Refining a minibinder against molybdenum cofactor biosynthesis protein B

The target is molybdenum cofactor biosynthesis protein B. Its site lies mostly along a helix, with charged side chains at one end and a hydrophobic patch, bordered by loops, at the other. All structures and binding outcomes here are computed predictions, not measurements.

Target sequence: MSVQEHKQEAPDIVRCKVITVSDTRTDETDKSGKLMISFLEEAGHHIAAYEIVKDEKDALQRSVLAGCMDEQTDAVLLNGGTGIADRDVTIEAITPLFSKELPGFGEIFRMLSYTEDIGSAAIMSRATAGVIQHTAVFSTPGSSGAVKLAMNKLIIPELAHVVREIRKDK

Starting binder, 64 residues long: NEREEMLDKIMAEAIQMLFELMRKGDEKEKRELRKLFREAEKAYEEGDIEELRKLKKEIQKRMQ

Computed backbone of the complex, before any changes:
Amino acid sequence: MSVQEHKQEAPDIVRCKVITVSDTRTDETDKSGKLMISFLEEAGHHIAAYEIVKDEKDALQRSVLAGCMDEQTDAVLLNGGTGIADRDVTIEAITPLFSKELPGFGEIFRMLSYTEDIGSAAIMSRATAGVIQHTAVFSTPGSSGAVKLAMNKLIIPELAHVVREIRKDK
Amino acid sequence: NEREEMLDKIMAEAIQMLFELMRKGDEKEKRELRKLFREAEKAYEEGDIEELRKLKKEIQKRMQ
Repeated sequence: MSVQEHKQEAPDIVRCKVITVSDTRTDETDKSGKLMISFLEEAGHHIAAYEIVKDEKDALQRSVLAGCMDEQTDAVLLNGGTGIADRDVTIEAITPLFSKELPGFGEIFRMLSYTEDIGSAAIMSRATAGVIQHTAVFSTPGSSGAVKLAMNKLIIPELAHVVREIRKDK
Repeated sequence: NEREEMLDKIMAEAIQMLFELMRKGDEKEKRELRKLFREAEKAYEEGDIEELRKLKKEIQKRMQ
């Protein structure tokens, strides 16, 4: 079955947990998390949970794993904590948890970031996606520009298809 | 703070053990493990370190 056929068969509503990784943001100031939520809702998806967690490995893993354990959550989407500073630990926290990695996500994100947004600075733009048990997980940088790029070009177009593929042998 | 860090650590460890047990379990065992998860989640939300440690020990005991 082709990718086009999979995308055309039936639109699935995906139940999503959104995690913003930040030491400083609150519900009131989290523009990137709210932008991520708005993209999901405009596409017809459901927000199962929303959480702001600090740039700490245990807090990130706790939040991601709780989402993956929740039967009512199909996907977990993170923004933030993906730079190269010491406090940027999202990639290091979640990558060991993947049972399958989707390396194309980060590859295409950086290519789009290079060509359409920030040019050569894209070499510092870390983004990853994978599967934990039966849950899709996507991690983007935390800027509004990065969220908009990842959501518009990659996540929204493919989210339902990815979730369907994870669950087809379940 | 140190209390929040402890809660996060214990809960993350507990969930990882629950995942390992659930891969092996039949449907009856999976239902019991999900009940333990909900209890652990409640303890985490309430900040009850003592209850969360107790639940983690219960989960860990089932791995042996």

The binder's first helix runs from the target's Asp58 and Arg62 to the patch around Leu65 and Met69. Its second helix lies alongside, where binder Arg34 forms a salt bridge with target Glu71. Each trial makes one mutation in the working design, the best binder so far, and is judged against it.

Trial 1 changes tyrosine 44 to threonine in the binder's second helix. The tyrosine rests against target Arg62 and hydrogen bonds to it. The predicted outcome for binding is a large decline, so tyrosine stays. Threonine makes no steady contact with the target, probably because it is too short to reach the arginine.

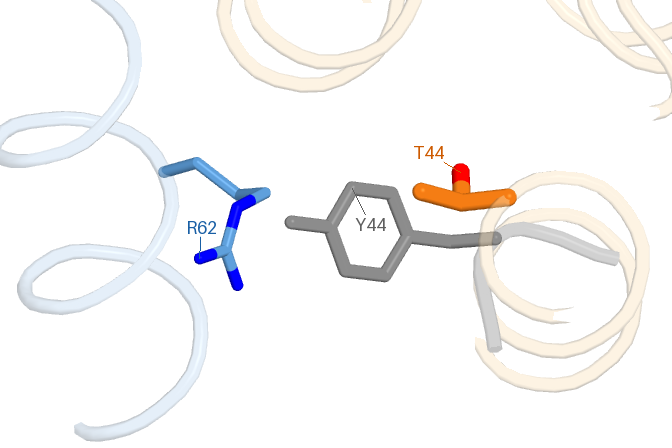
Binder tyrosine 44 (gray) to threonine (orange), with target Arg62 in blue. The close-ups each come from a single predicted structure, whose polar contacts are dashed; a bond that most other predictions lack is treated as absent in the text.

Trial 2 changes phenylalanine 19 to tyrosine in the first helix, where the ring touches target Leu65, Cys68, Met69 and Gln133. Relative to the working design, the mutant is expected to bind far worse, and it is dropped. Tyrosine hydrogen bonds to the backbone of target Leu97 and touches Ile132 and Gln133, but leaves the hydrophobic patch. The new bond seems a poor exchange for that packing.

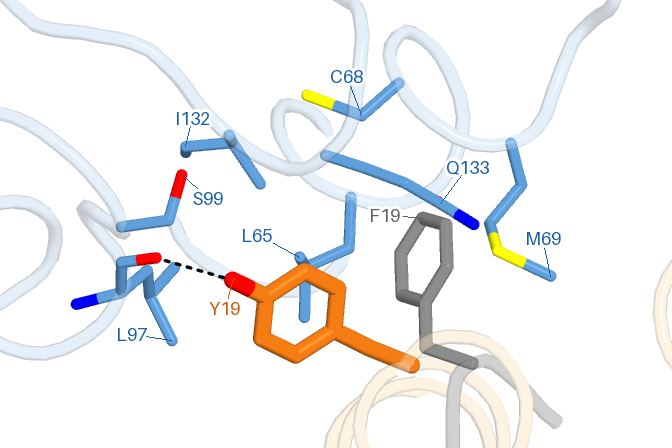
Binder phenylalanine 19 to tyrosine, with target Leu65, Cys68, Met69, Leu97, Ile132 and Gln133.

Trial 3 changes aspartate 8 to threonine. This first-helix aspartate lies against target Asp58 and Ala59 and forms a salt bridge with Arg62. Modelled binding is reduced, and aspartate is retained. Threonine keeps the packing but has no charge for the bridge, and binder Lys9 and Ala12 lose contacts too. The bridge may help seat this stretch of helix.

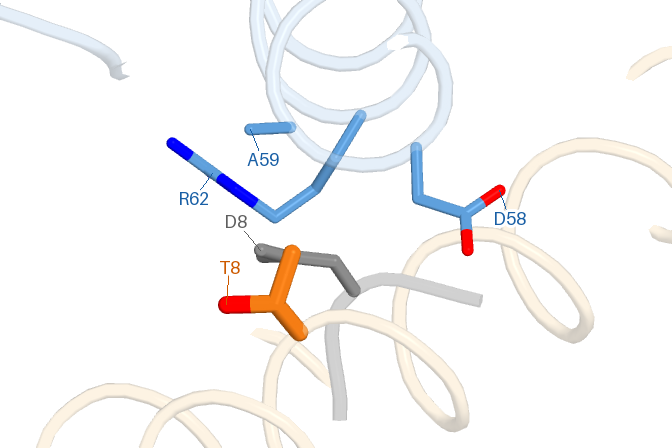
Binder aspartate 8 to threonine, with target Asp58, Ala59 and Arg62.

Trial 4 changes isoleucine 15 to valine, midway along the first helix and facing target Leu65, Ala66 and Met69. With valine in place, predicted binding falls sharply, so isoleucine remains. Valine touches target Arg62 in place of Ala66, and binder Asp8 slips away from target Asp58 and Ala59. Removing a single carbon apparently alters how the helix sits.

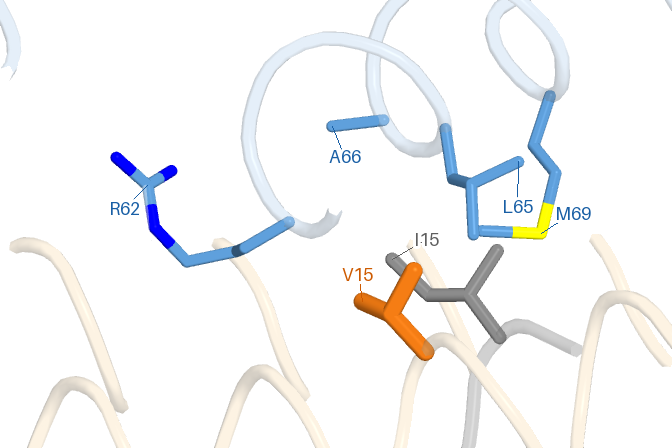
Binder isoleucine 15 to valine, with target Arg62, Leu65, Ala66 and Met69.

Trial 5 changes glutamine 16 to phenylalanine, at a first-helix position that touches target Leu65. The computed outcome is an improvement in binding, and Phe16 joins the working design. The ring settles against target Leu97 instead. A nonpolar side chain probably suits these leucine surroundings better than a polar amide does.

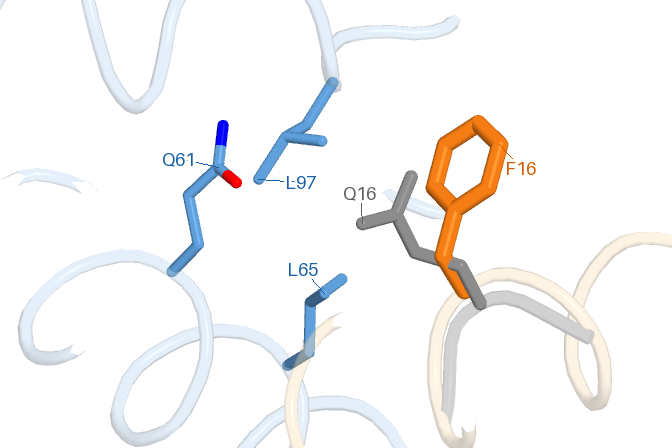
Binder glutamine 16 to phenylalanine, with target Gln61, Leu65 and Leu97.

Trial 6 changes methionine 22 to leucine, late in the first helix and next to target Met69. The mutant is predicted to bind worse than the working design and is set aside. Leucine still touches the same target methionine, so the contacts do not explain the loss.

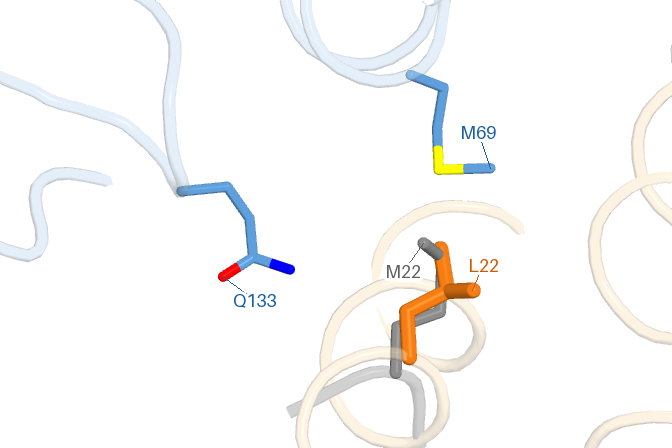
Binder methionine 22 to leucine, with target Met69 and Gln133.

Trial 7 changes phenylalanine 37 to tryptophan. From the second helix, the phenylalanine leans on target Ala66 and Met69. The effect on modelled binding is a large reduction, and the mutation is discarded. Tryptophan touches the same residues, but binder Leu18 loses contact with target Met69, suggesting that the larger ring crowds its neighbours.

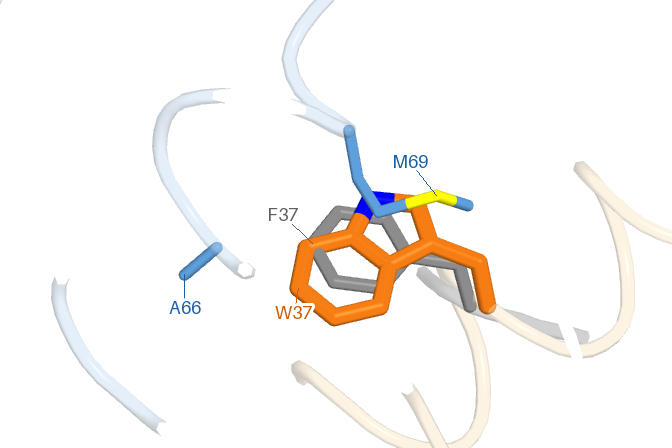
Binder phenylalanine 37 to tryptophan, with target Ala66 and Met69.

Trial 8 changes phenylalanine 19 to methionine. In the working design, this residue touches target Leu65, Cys68, Met69 and Gln133, and has a backbone hydrogen bond to Gln133. With methionine in place, predicted binding rises, and Met19 is carried forward. The contacts are unchanged and offer no direct explanation, though a flexible nonpolar chain may fit the patch more comfortably than a rigid ring.

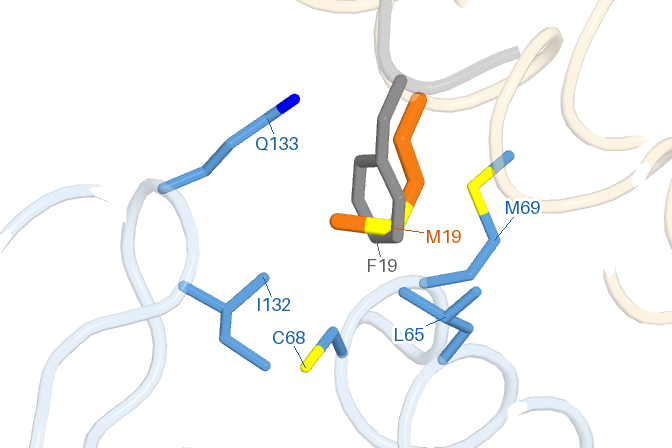
Binder phenylalanine 19 to methionine, with target Leu65, Cys68, Met69, Ile132 and Gln133.

Trial 9 changes isoleucine 15 to lysine, replacing the side chain nestled among target Leu65, Ala66 and Met69. The predicted outcome is a steep decline in binding, and isoleucine is kept. The mutant cannot be placed reliably on the target, so its contacts are unknown. Burying a charge among nonpolar residues is a likely cost.

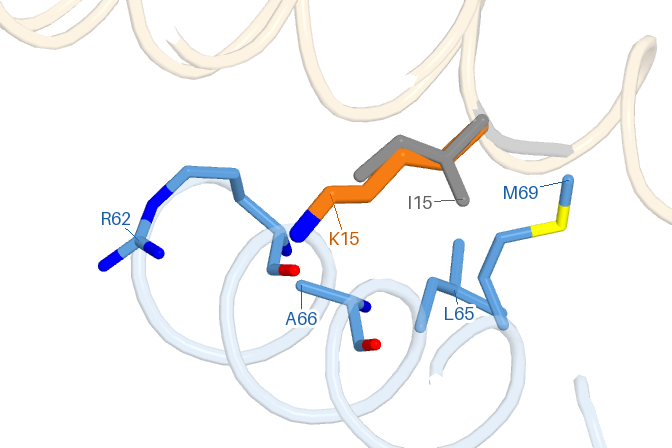
Binder isoleucine 15 to lysine, overlaid on the earlier design's pose, with target Arg62, Leu65, Ala66 and Met69.

Trial 10 changes methionine 11 to aspartate in the first helix, where the methionine lies along target Arg62. Compared with the working design, the mutant is expected to bind far worse and is not kept. Aspartate touches the arginine and forms a salt bridge with it, but binder Asp8 loses its own bridge. The two carboxylates probably compete for one partner while repelling each other.

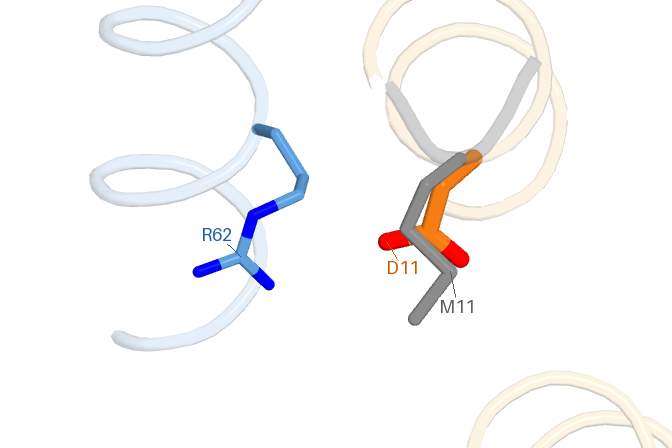
Binder methionine 11 to aspartate, with target Arg62.

Trial 11 changes tyrosine 44 to glutamate, replacing the ring that flanks target Arg62 and hydrogen bonds to it. Computed binding is greatly reduced, so tyrosine stays. Glutamate makes a salt bridge with the arginine but does not pack against it. Together with the threonine result, this suggests that the ring's broad surface matters more than a polar group alone.

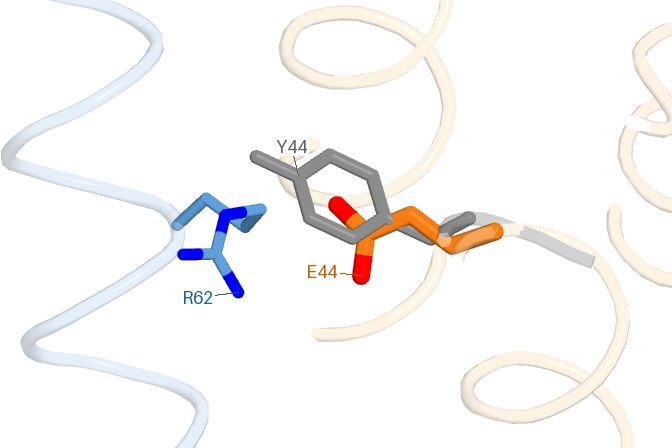
Binder tyrosine 44 to glutamate, with target Arg62.

Trial 12 changes isoleucine 15 to glutamine, again at the contact with target Leu65, Ala66 and Met69. With glutamine in place, predicted binding falls, and the working design is unchanged. Glutamine touches target Arg62, Leu65 and Met69 and hydrogen bonds to the Arg62 backbone. Meanwhile, binder Met22 loses target Met69, and binder Phe37 loses target Ala66. The hydrogen bond may partly offset poorer packing, which would explain a milder loss than with valine or lysine.

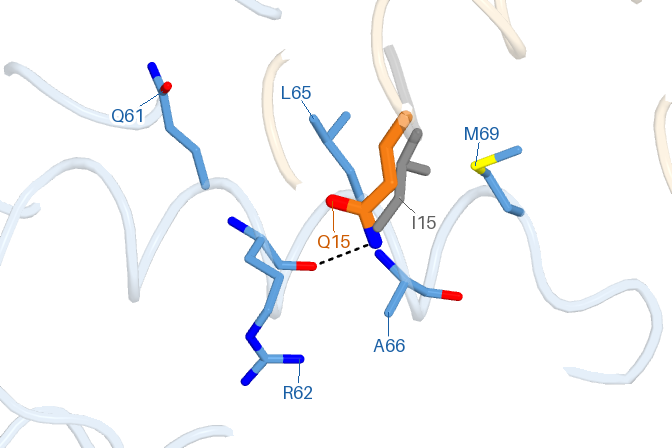
Binder isoleucine 15 to glutamine, with target Gln61, Arg62, Leu65, Ala66 and Met69.

Trial 13 changes methionine 19 to serine. The methionine touches target Leu65, Cys68, Met69 and Gln133, with a backbone hydrogen bond to the glutamine. The modelled outcome is a large decline in binding, so methionine remains. No trustworthy arrangement of the complex emerges, but serine is presumably too small and polar to cover the patch.

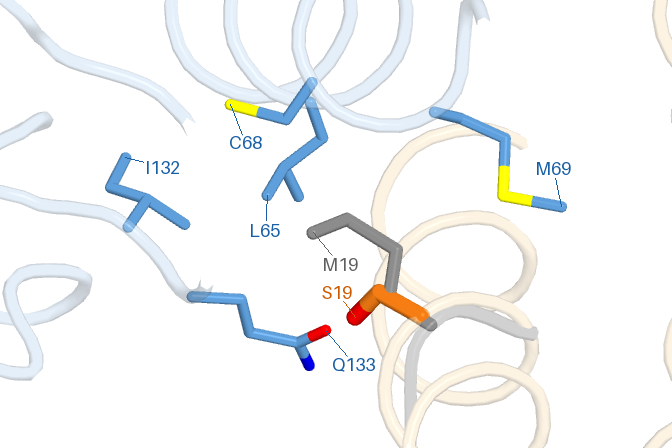
Binder methionine 19 to serine, overlaid on the earlier design's pose, with target Leu65, Cys68, Met69 and Gln133.

Trial 14 changes phenylalanine 37 to glycine, removing the ring that meets target Ala66 and Met69. The mutant is predicted to bind about as well as the working design, which keeps its phenylalanine. Glycine only grazes target Met69, and binder Met22 loses that contact. However, binder Phe16 gains target Leu65, and binder Glu20 hydrogen bonds to target Gln133. These gains may compensate, making a gap here easier to accommodate than tryptophan's bulk.

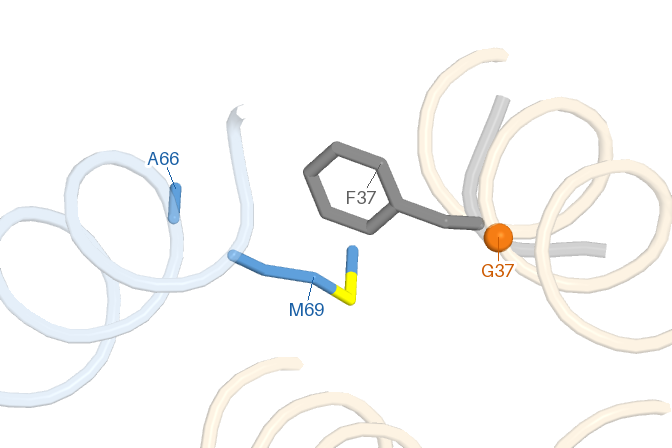
Binder phenylalanine 37 to glycine, with target Ala66 and Met69.

Trial 15 changes aspartate 8 to phenylalanine, at the position that touches target Asp58 and Ala59 and pairs with Arg62. The effect on predicted binding is a large reduction, and aspartate stays. The mutant's placement is too uncertain to read contacts from. Like threonine, phenylalanine cannot form the salt bridge, and its size may add a further penalty.

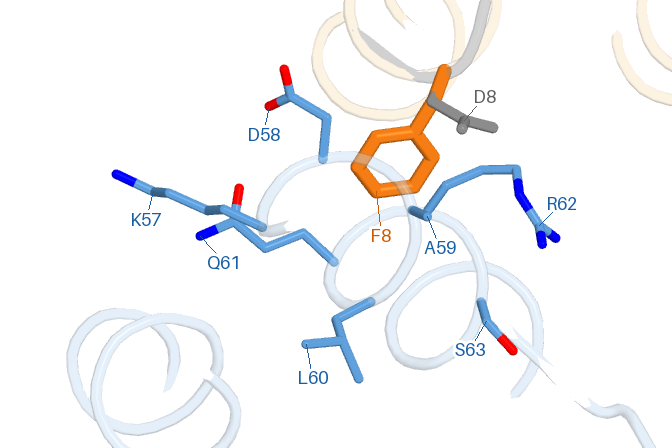
Binder aspartate 8 to phenylalanine, overlaid on the earlier design's pose, with target Lys57 through Ser63.

Trial 16 changes glutamate 41 to methionine, at a second-helix position with no lasting target contact. With methionine in place, computed binding falls steeply, and the mutation is dropped. Methionine reaches target Arg62, and the binder shifts. It gains contacts with target Met69, Leu97 and Gln133, while binder Asp8 and Lys9 pull away from the region around target Asp58. The new contact seems to come at the cost of unseating the start of the first helix.

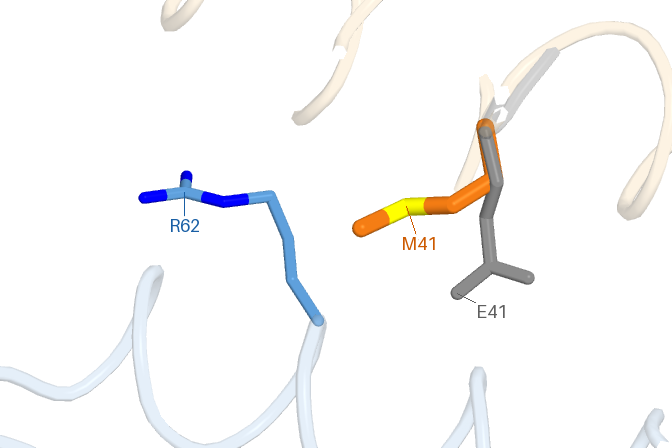
Binder glutamate 41 to methionine, with the earlier binder overlaid on the new pose beside target Arg62.

Trial 17 changes alanine 12 to valine in the first helix, where the alanine touches target Gln61 and Arg62. The predicted outcome for binding is an improvement, and Val12 enters the working design. Valine keeps those contacts and adds target Asp58, which binder Lys9 no longer touches. Binder Phe16 also gains target Leu65. The slightly larger side chain probably fills space that alanine leaves open.

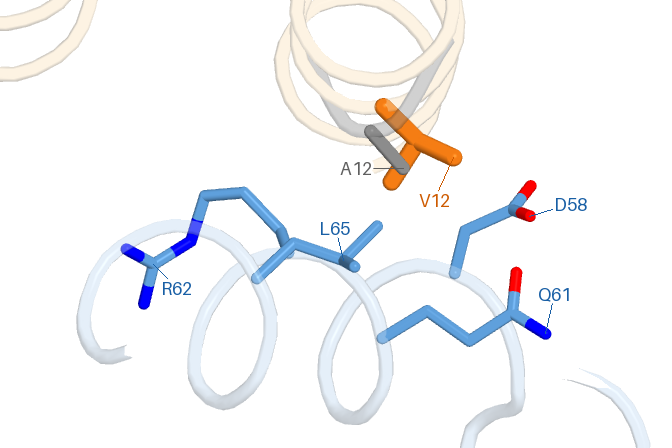
Binder alanine 12 to valine, with target Asp58, Gln61, Arg62 and Leu65.

The best design overall combines alanine 12 to valine, glutamine 16 to phenylalanine and phenylalanine 19 to methionine. It is predicted to bind far better than the starting binder, and its interface is modelled with confidence.

Final sequence: NEREEMLDKIMVEAIFMLMELMRKGDEKEKRELRKLFREAEKAYEEGDIEELRKLKKEIQKRMQ

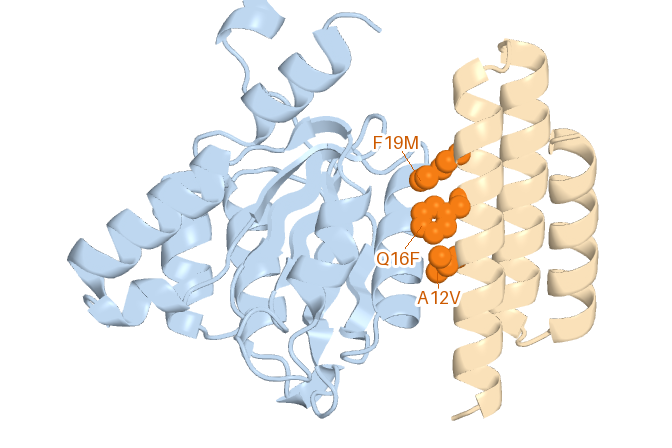
The final complex, with the target in pale blue, the binder in pale orange and the side chains that differ from the start as orange spheres.

Against this target, the predictions favor a closely fitted nonpolar face on the binder's first helix. That means valine at 12 beside target Asp58, Gln61 and Arg62, isoleucine at 15 and methionine at 19 over target Leu65 and Met69, and phenylalanine at 16 reaching target Leu97. Binder Leu18, Met22 and Phe37 also surround target Met69, with methionine preferred to leucine at 22 and the ring at 37 apparently dispensable. Around target Arg62, the predictions favor a salt bridge from binder Asp8, nonpolar packing from Met11, and the ring and hydrogen bond of Tyr44. The bridge from binder Arg34 to target Glu71 persists, though no trial tests it.

The predictions disfavor shortening binder residue 15, putting polar groups at 15 or 19, removing the charge at 8 or the ring at 44, enlarging 37, and placing methionine at 41. They also caution against adding a salt bridge or hydrogen bond that displaces existing packing or competes with an established pair.